# Substitutions in a minibinder against an ArsC/Spx/MgsR family protein

The target is an ArsC/Spx/MgsR family protein from Lactococcus petauri.

Target sequence: MNTGIKFYYRERCISSLKARDWFKSHNLIVQHLDLMDISQKDLLHLVSLTEIGLEEILKNKGRFNRKFLERSFQFSNKSLFESLSFLETHTEFLRSPIILNEDKYMLGFNTEEIRQFLPPIYRELERAGGYNFLLS

Starting binder: NEKADEENRELAEILVKAFFKQNRKKLKALSSPEEKRELLEAAFRQFLVDLKEHFPSAVSALPQVEEAFERRLEKVLQ

Predicted structure:
């Protein structure tokens, strides 16, 4: 089922602002959600889309990174559901923004990766130089 | 109804994909199909216990979860 794009932002996050502005500038309507409110179902879906699992969605830098989490919570010894339950209430350990739809995801902001969310027809018409005028 | 059944099938695929992703490293460490089966079946039994405890809204999808696990297990053991 194609549920559209969910954009889980964090306040005071530069990457979240960049992604928001990118979607706006490309006239893409996304569901804006506060990352603090991320659901267990969406976290599970996100993990299923990753290449390496839960570790991929955790911060690599800063105070609340995955190394800190491993030492304090020992998530390698926890069930997936125990880890997701913990993260639901400790979203400071999650990378931001989290952007996902039915089959694609992005963690943080990257100008090349975010293009995966463009409809295929947009990329065809951009090469032709005319699609944006048809949508305006 | 039909919409709920579709959602259960989708949820089951998501659950089983996540299960195998979380066990990826342990599987790569094993070379014997017998060892892989033993690991995955034990881990899956615990996964179902954990799912019932921590994600009870997914219990209606359990038959589809079990079917998806068996299907993927067969592929992994080939």
């Amino acid at each position: 089922m194609n549920t559209g794009i969910k954009f889980y932002y964090r306040e005071r996050c530069i990457s979240s602002l960049k992604a928001r502005d990118w979607f706006k500038s490309h006239n893409l309507i996304v569901q804006h959600l506060d990352l603090m409110d991320i659901s267990q179902k969406d976290l599970l879906h996100l993990v299923s889309l990753t290449e390496i699992g839960l570790e991929e969605i955790l911060k690599n830098k800063g105070r609340f990174n995955r190394k800190f989490l491993e030492r304090s919570f020992q998530f390698s010894n926890k069930s997936l559901f125990e880890s997701l339950s913990f993260l639901e209430t400790h979203t400071e350990f999650l990378r931001s923004p989290i952007i996902l739809n039915e089959d694609k995801y992005m963690l943080g902001f990257n100008t090349e990766e975010i293009r995966q969310f463009l409809p295929p027809i947009y990329r065809e018409l951009e090469r032709a130089g005319g699609y944006n005028f048809l949508l305006s | 109804n039909e919409k709920a059944d579709e959602e259960n099938r989708e949820l089951a695929e998501i659950l089983v994909k996540a299960f195998f992703k979380q066990n990826r490293k342990k599987l790569k460490a094993l070379s014997s199909p017998e060892e892989k089966r033993e690991l995955l079946e034990a881990a899956f039994r615990q996964f179902l216990v954990d799912l019932k405890e921590h994600f009870p809204s997914a219990v209606s999808a359990l038959p589809q979860v079990e079917e998806a696990f068996e299907r993927r297990l067969e592929k992994v053991l080939q």

All structures and binding outcomes here are computed predictions, not measurements.

## Helix 1 beside the target's L44 and S48

Step 1 substitutes A to S at position 18 of the binder, where the helix 1 alanine rests against the target's S48. This form is predicted to perform far worse than the current lead, the starting design. No reliable bound arrangement emerges. The added hydroxyl may be costly to bury in a close-fitting spot.

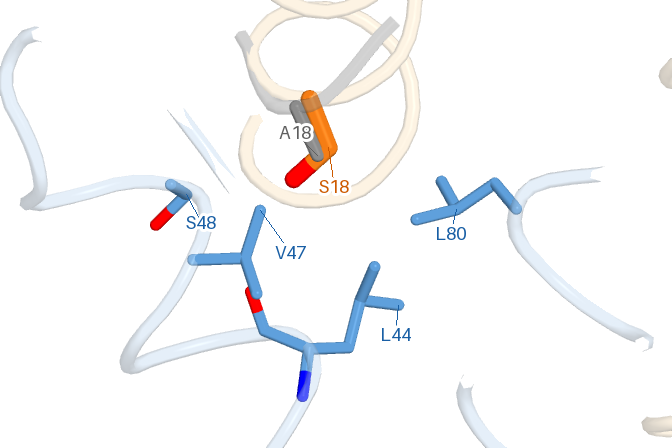
A to S at position 18 near the target's V47 and S48, with the old side chain gray, the new one orange and target residues blue. Here and below, any dashes link polar atoms that lie close in one sampled model; the description keeps to bonds found in a majority of the models.

Step 2 makes L to F at position 15, a helix 1 leucine touching the target's L44 and F81. The modelled complex appears far less stable than the current lead's. Its geometry is uncertain, but a rigid ring plausibly fits this nonpolar patch less well than leucine.

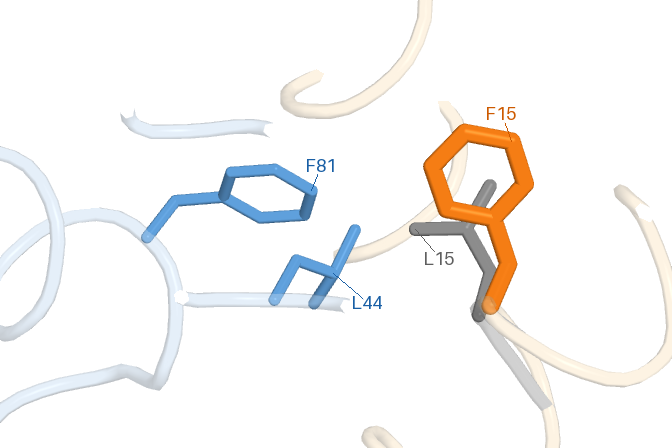
L to F at position 15, with the target's L44 and F81.

Step 3 combines L to Y at position 15 with A to L at position 18, altering the contacts with the target's L44, F81 and S48. This variant is predicted to bind far less tightly than the current lead. It has no dependable placement. Both side chains grow, so crowding is plausible, though neither can be singled out.

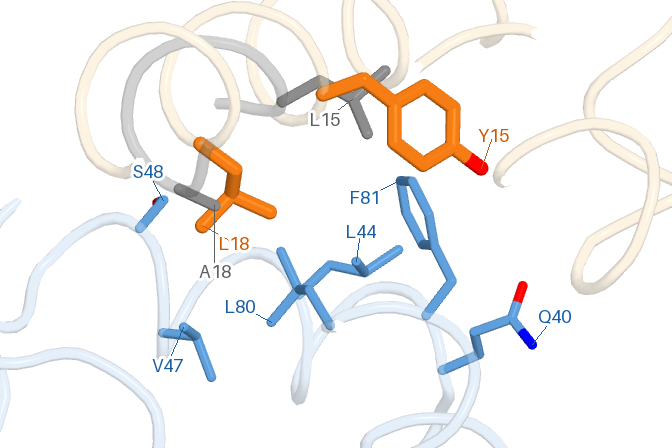
L to Y at position 15 and A to L at position 18, with the target's L44, S48 and F81.

Step 4 pairs K to R at position 17, which touches the target's S48, with P to K at position 33, in helix 2 and without lasting target contact. The complex is predicted to form more readily, and this design becomes the current lead. R17 adds a hydrogen bond to the target's S48, while K33 stays out of contact. Arginine's extra hydrogen-bond donors may help, but removing proline could also affect the helix, and the effects are not separated.

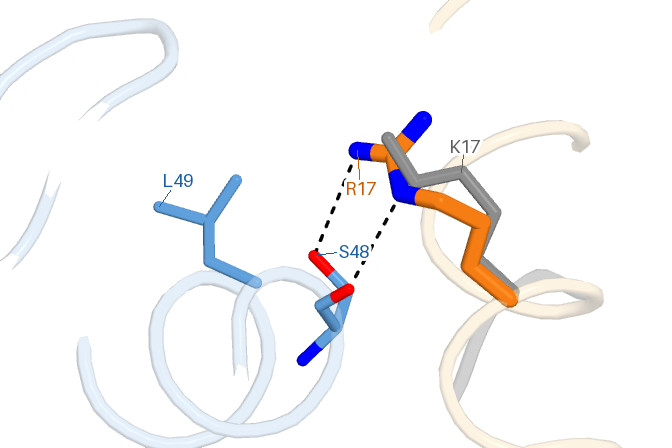
K to R at position 17, with the target's S48 and L49.

Step 5 makes I to F at position 14 and R to E at position 17. The isoleucine lies against the target's L44 and H45, and the arginine hydrogen-bonds to its S48. This binder is expected to stick far worse than the current lead. The prediction settles on no convincing complex. Added bulk, the reversed charge and lost donors, or both could be responsible.

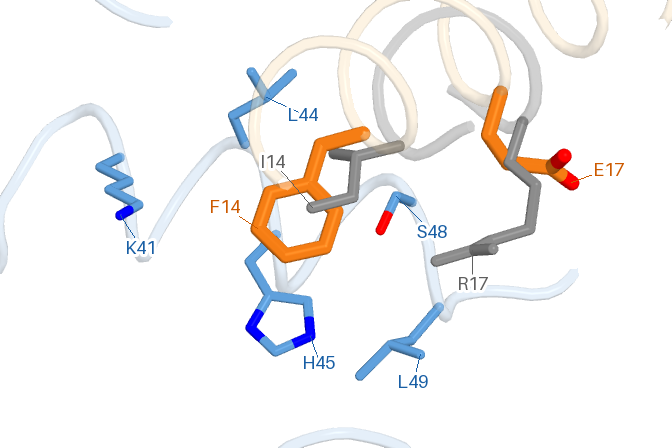
I to F at position 14 and R to E at position 17, with the target's L44, H45 and S48.

## Helix 2 around the target's F81

Step 6 substitutes L to Q at position 51, a helix 2 leucine leaning on the target's F81. With glutamine in place, the modelled binder underperforms the current lead. Q51 still reaches that ring, and the binder's F55 picks up the target's Q40. A polar amide is probably a poorer partner for the aromatic surface.

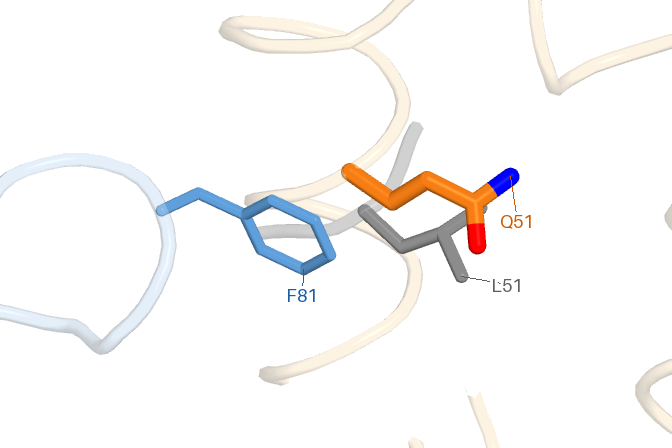
L to Q at position 51, with the target's F81.

Step 7 makes F to R at position 47, another helix 2 contact with the target's F81. The arginine form is predicted to perform far worse than the current lead. No trustworthy binding mode results. A long, charged side chain may be hard to accommodate in this nonpolar cluster.

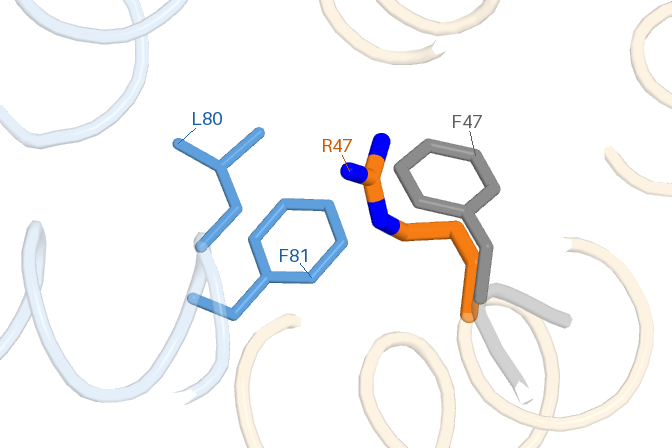
F to R at position 47, with the target's L80 and F81.

Step 8 makes D to Q at position 50, where helix 2 meets the target's S79 and F81. Carrying glutamine, the computed complex appears less stable than the current lead's. Q50 keeps both contacts and even adds a hydrogen bond to the target's S79, so the contacts do not explain the decline.

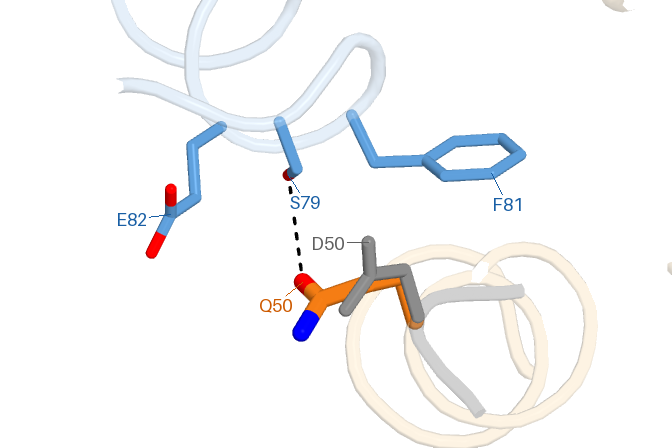
D to Q at position 50, with the target's S79, F81 and E82.

## The interface edges and the target's V47 to E55 stretch

Step 9 substitutes R to P at position 24, where the helix 1 arginine hydrogen-bonds to the backbone of the target's E51. This variant is predicted to bind less tightly than the current lead. P24 makes no lasting target contact. Proline cannot donate that bond and may also distort the helix.

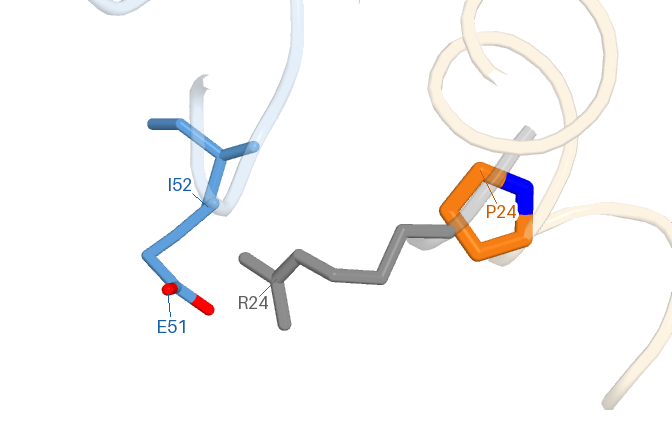
R to P at position 24, with the target's E51 and I52.

Step 10 makes F to M at position 55, a loop residue touching the target's L44 and F81. The complex is predicted to form more readily, making this the current lead. M55 contacts the target's Q40 and F81, and the binder's E10 comes near the like-charged E102 of the target. Flexible methionine may settle here more easily than a ring, though the contacts offer no clear explanation.

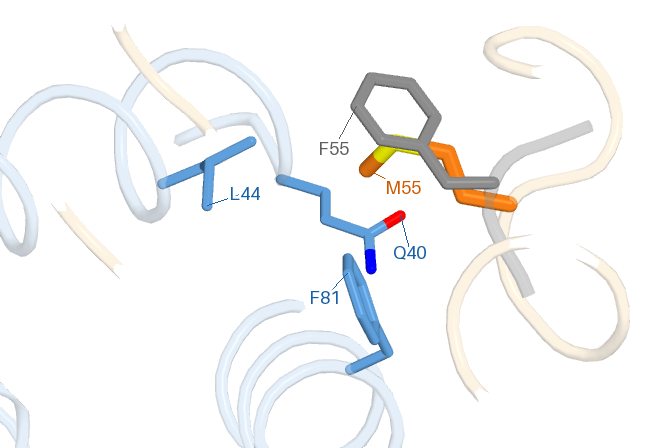
F to M at position 55, with the target's Q40, L44 and F81.

Step 11 combines A to L at position 18, beside the target's S48, with L to Q at position 51, beside its F81. The binder is expected to stick far worse than the current lead. Its placement is unresolved. Q51 alone did less harm in an earlier lead, which suggests that L18 adds crowding, although it is not tested alone.

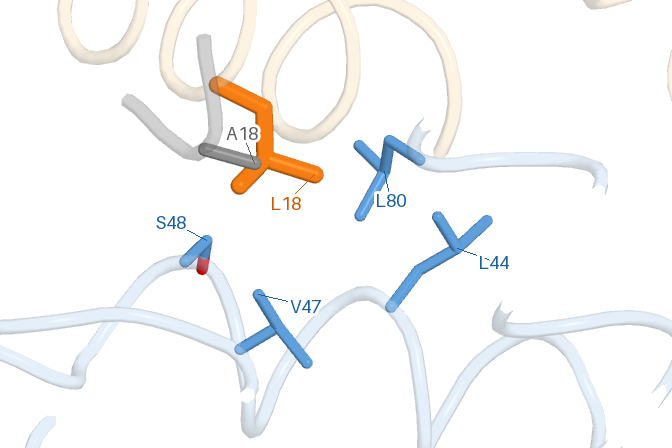
A to L at position 18, with the target's L44, V47, S48 and L80.

Step 12 substitutes K to N at position 21, where the helix 1 lysine touches the target's T50 and hydrogen-bonds to its backbone. The modelled binder outbinds the current lead and replaces it. N21 hydrogen-bonds to the backbone of the target's V47, S48 and T50. The binder's I14 now touches the target's S48, R17 bonds to that serine's backbone, A18 reaches the target's V47, and the like-charge pairing disappears. The short amide probably caps exposed backbone groups where the target's helix ends, seating helix 1 more closely.

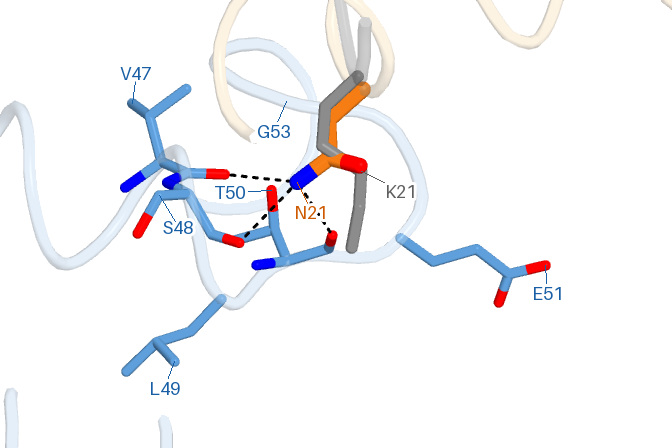
K to N at position 21, with the target's V47, S48 and T50.

Step 13 makes K to L at position 25, a helix 1 lysine in a salt bridge with the target's E55. The leucine form is predicted to perform on a par with the current lead, which is retained. L25 lies against the target's I52 instead, and the binder's I14 loses the target's S48. Nonpolar contact may compensate for the lost charge pair.

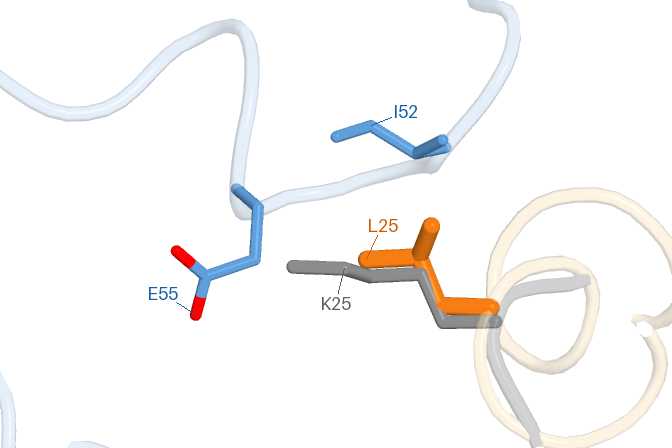
K to L at position 25, with the target's I52 and E55.

## The target's F81 and the backbone near T50

Step 14 makes F to W at position 47, against the target's F81. The computed complex appears far less stable than the current lead's. No credible docking emerges. Tryptophan is largely nonpolar, so its size is the likelier problem.

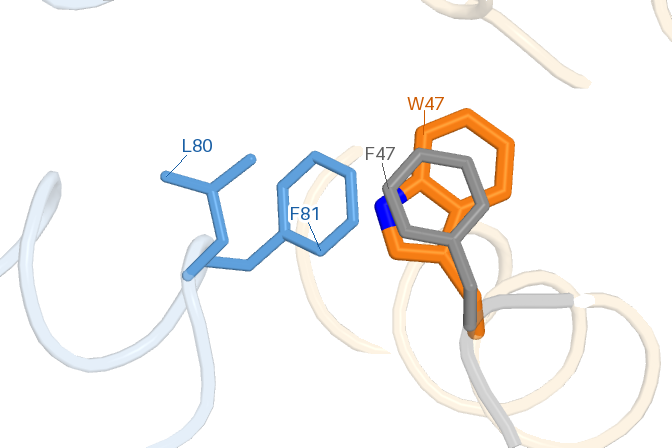
F to W at position 47, with the target's L80 and F81.

Step 15 substitutes N to L at position 21, replacing the amide bonded to the backbone of the target's V47, S48 and T50. This variant is predicted to bind less tightly than the current lead. L21 touches the target's S48, I52 and G53, but the binder's A18 loses its contacts and Q22 loses its bond to the target's L54 backbone. Leucine is similar in size to asparagine, so hydrogen bonding probably matters here.

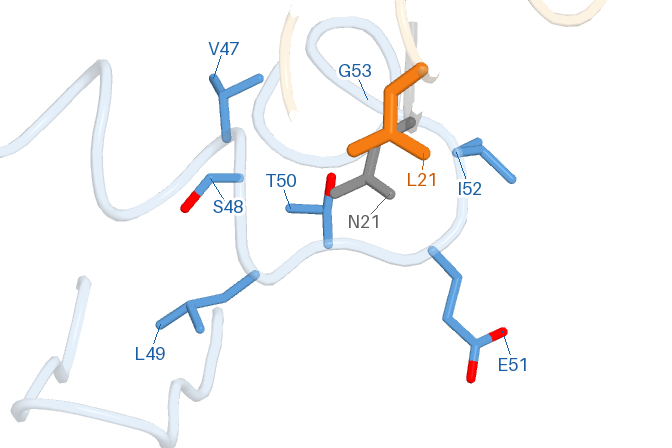
N to L at position 21, with the target's S48, T50, I52 and G53.

Step 16 makes F to V at position 47, again at the target's F81. The complex is predicted to form about as readily, and the current lead stays. V47 of the binder still touches that ring. Its D50 trades packing for a hydrogen bond with the target's S79, H54 bonds to the target's S85, and I14 loses the target's S48. A smaller nonpolar side chain apparently suffices.

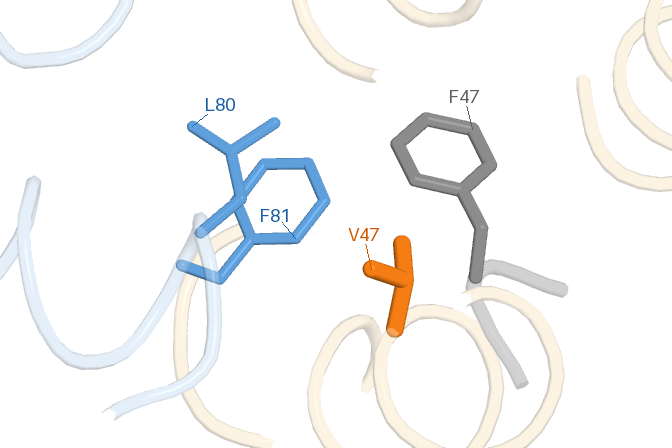
F to V at position 47, with the target's L80 and F81.

## What the target wants from a binder

The best design comes from step 12 and carries R17, N21, K33 and M55. It is predicted to bind far better than the starting design, with a confidently modelled interface.

Final binder: NEKADEENRELAEILVRAFFNQNRKKLKALSSKEEKRELLEAAFRQFLVDLKEHMPSAVSALPQVEEAFERRLEKVLQ

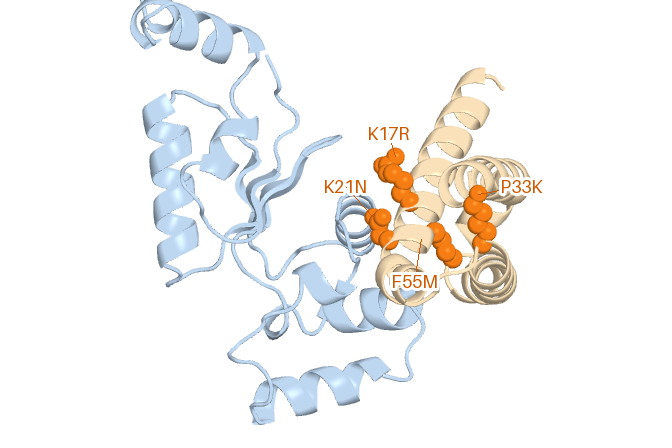
The final complex, with the target pale blue, the binder pale orange and side chains that differ from the start as orange spheres.

The predictions favor a snug nonpolar cover for the target's L44 and F81, supplied by the binder's I14, L15, F47, L51 and M55, with D50 and H54 alongside. Position 47 accepts phenylalanine or valine, and alanine is the best residue tried at position 18.

Along the target's V47 to L54, they favor side chains that hydrogen-bond to backbone, with N21 the best-supported choice and R24 also useful. R17 is supported only together with K33, and Q22 is untested. Position 25 accepts either a salt bridge or a nonpolar contact.

They disfavor phenylalanine at binder position 15, serine and probably leucine at 18, leucine at 21, proline at 24, arginine or tryptophan at 47, and glutamine at 50 or 51.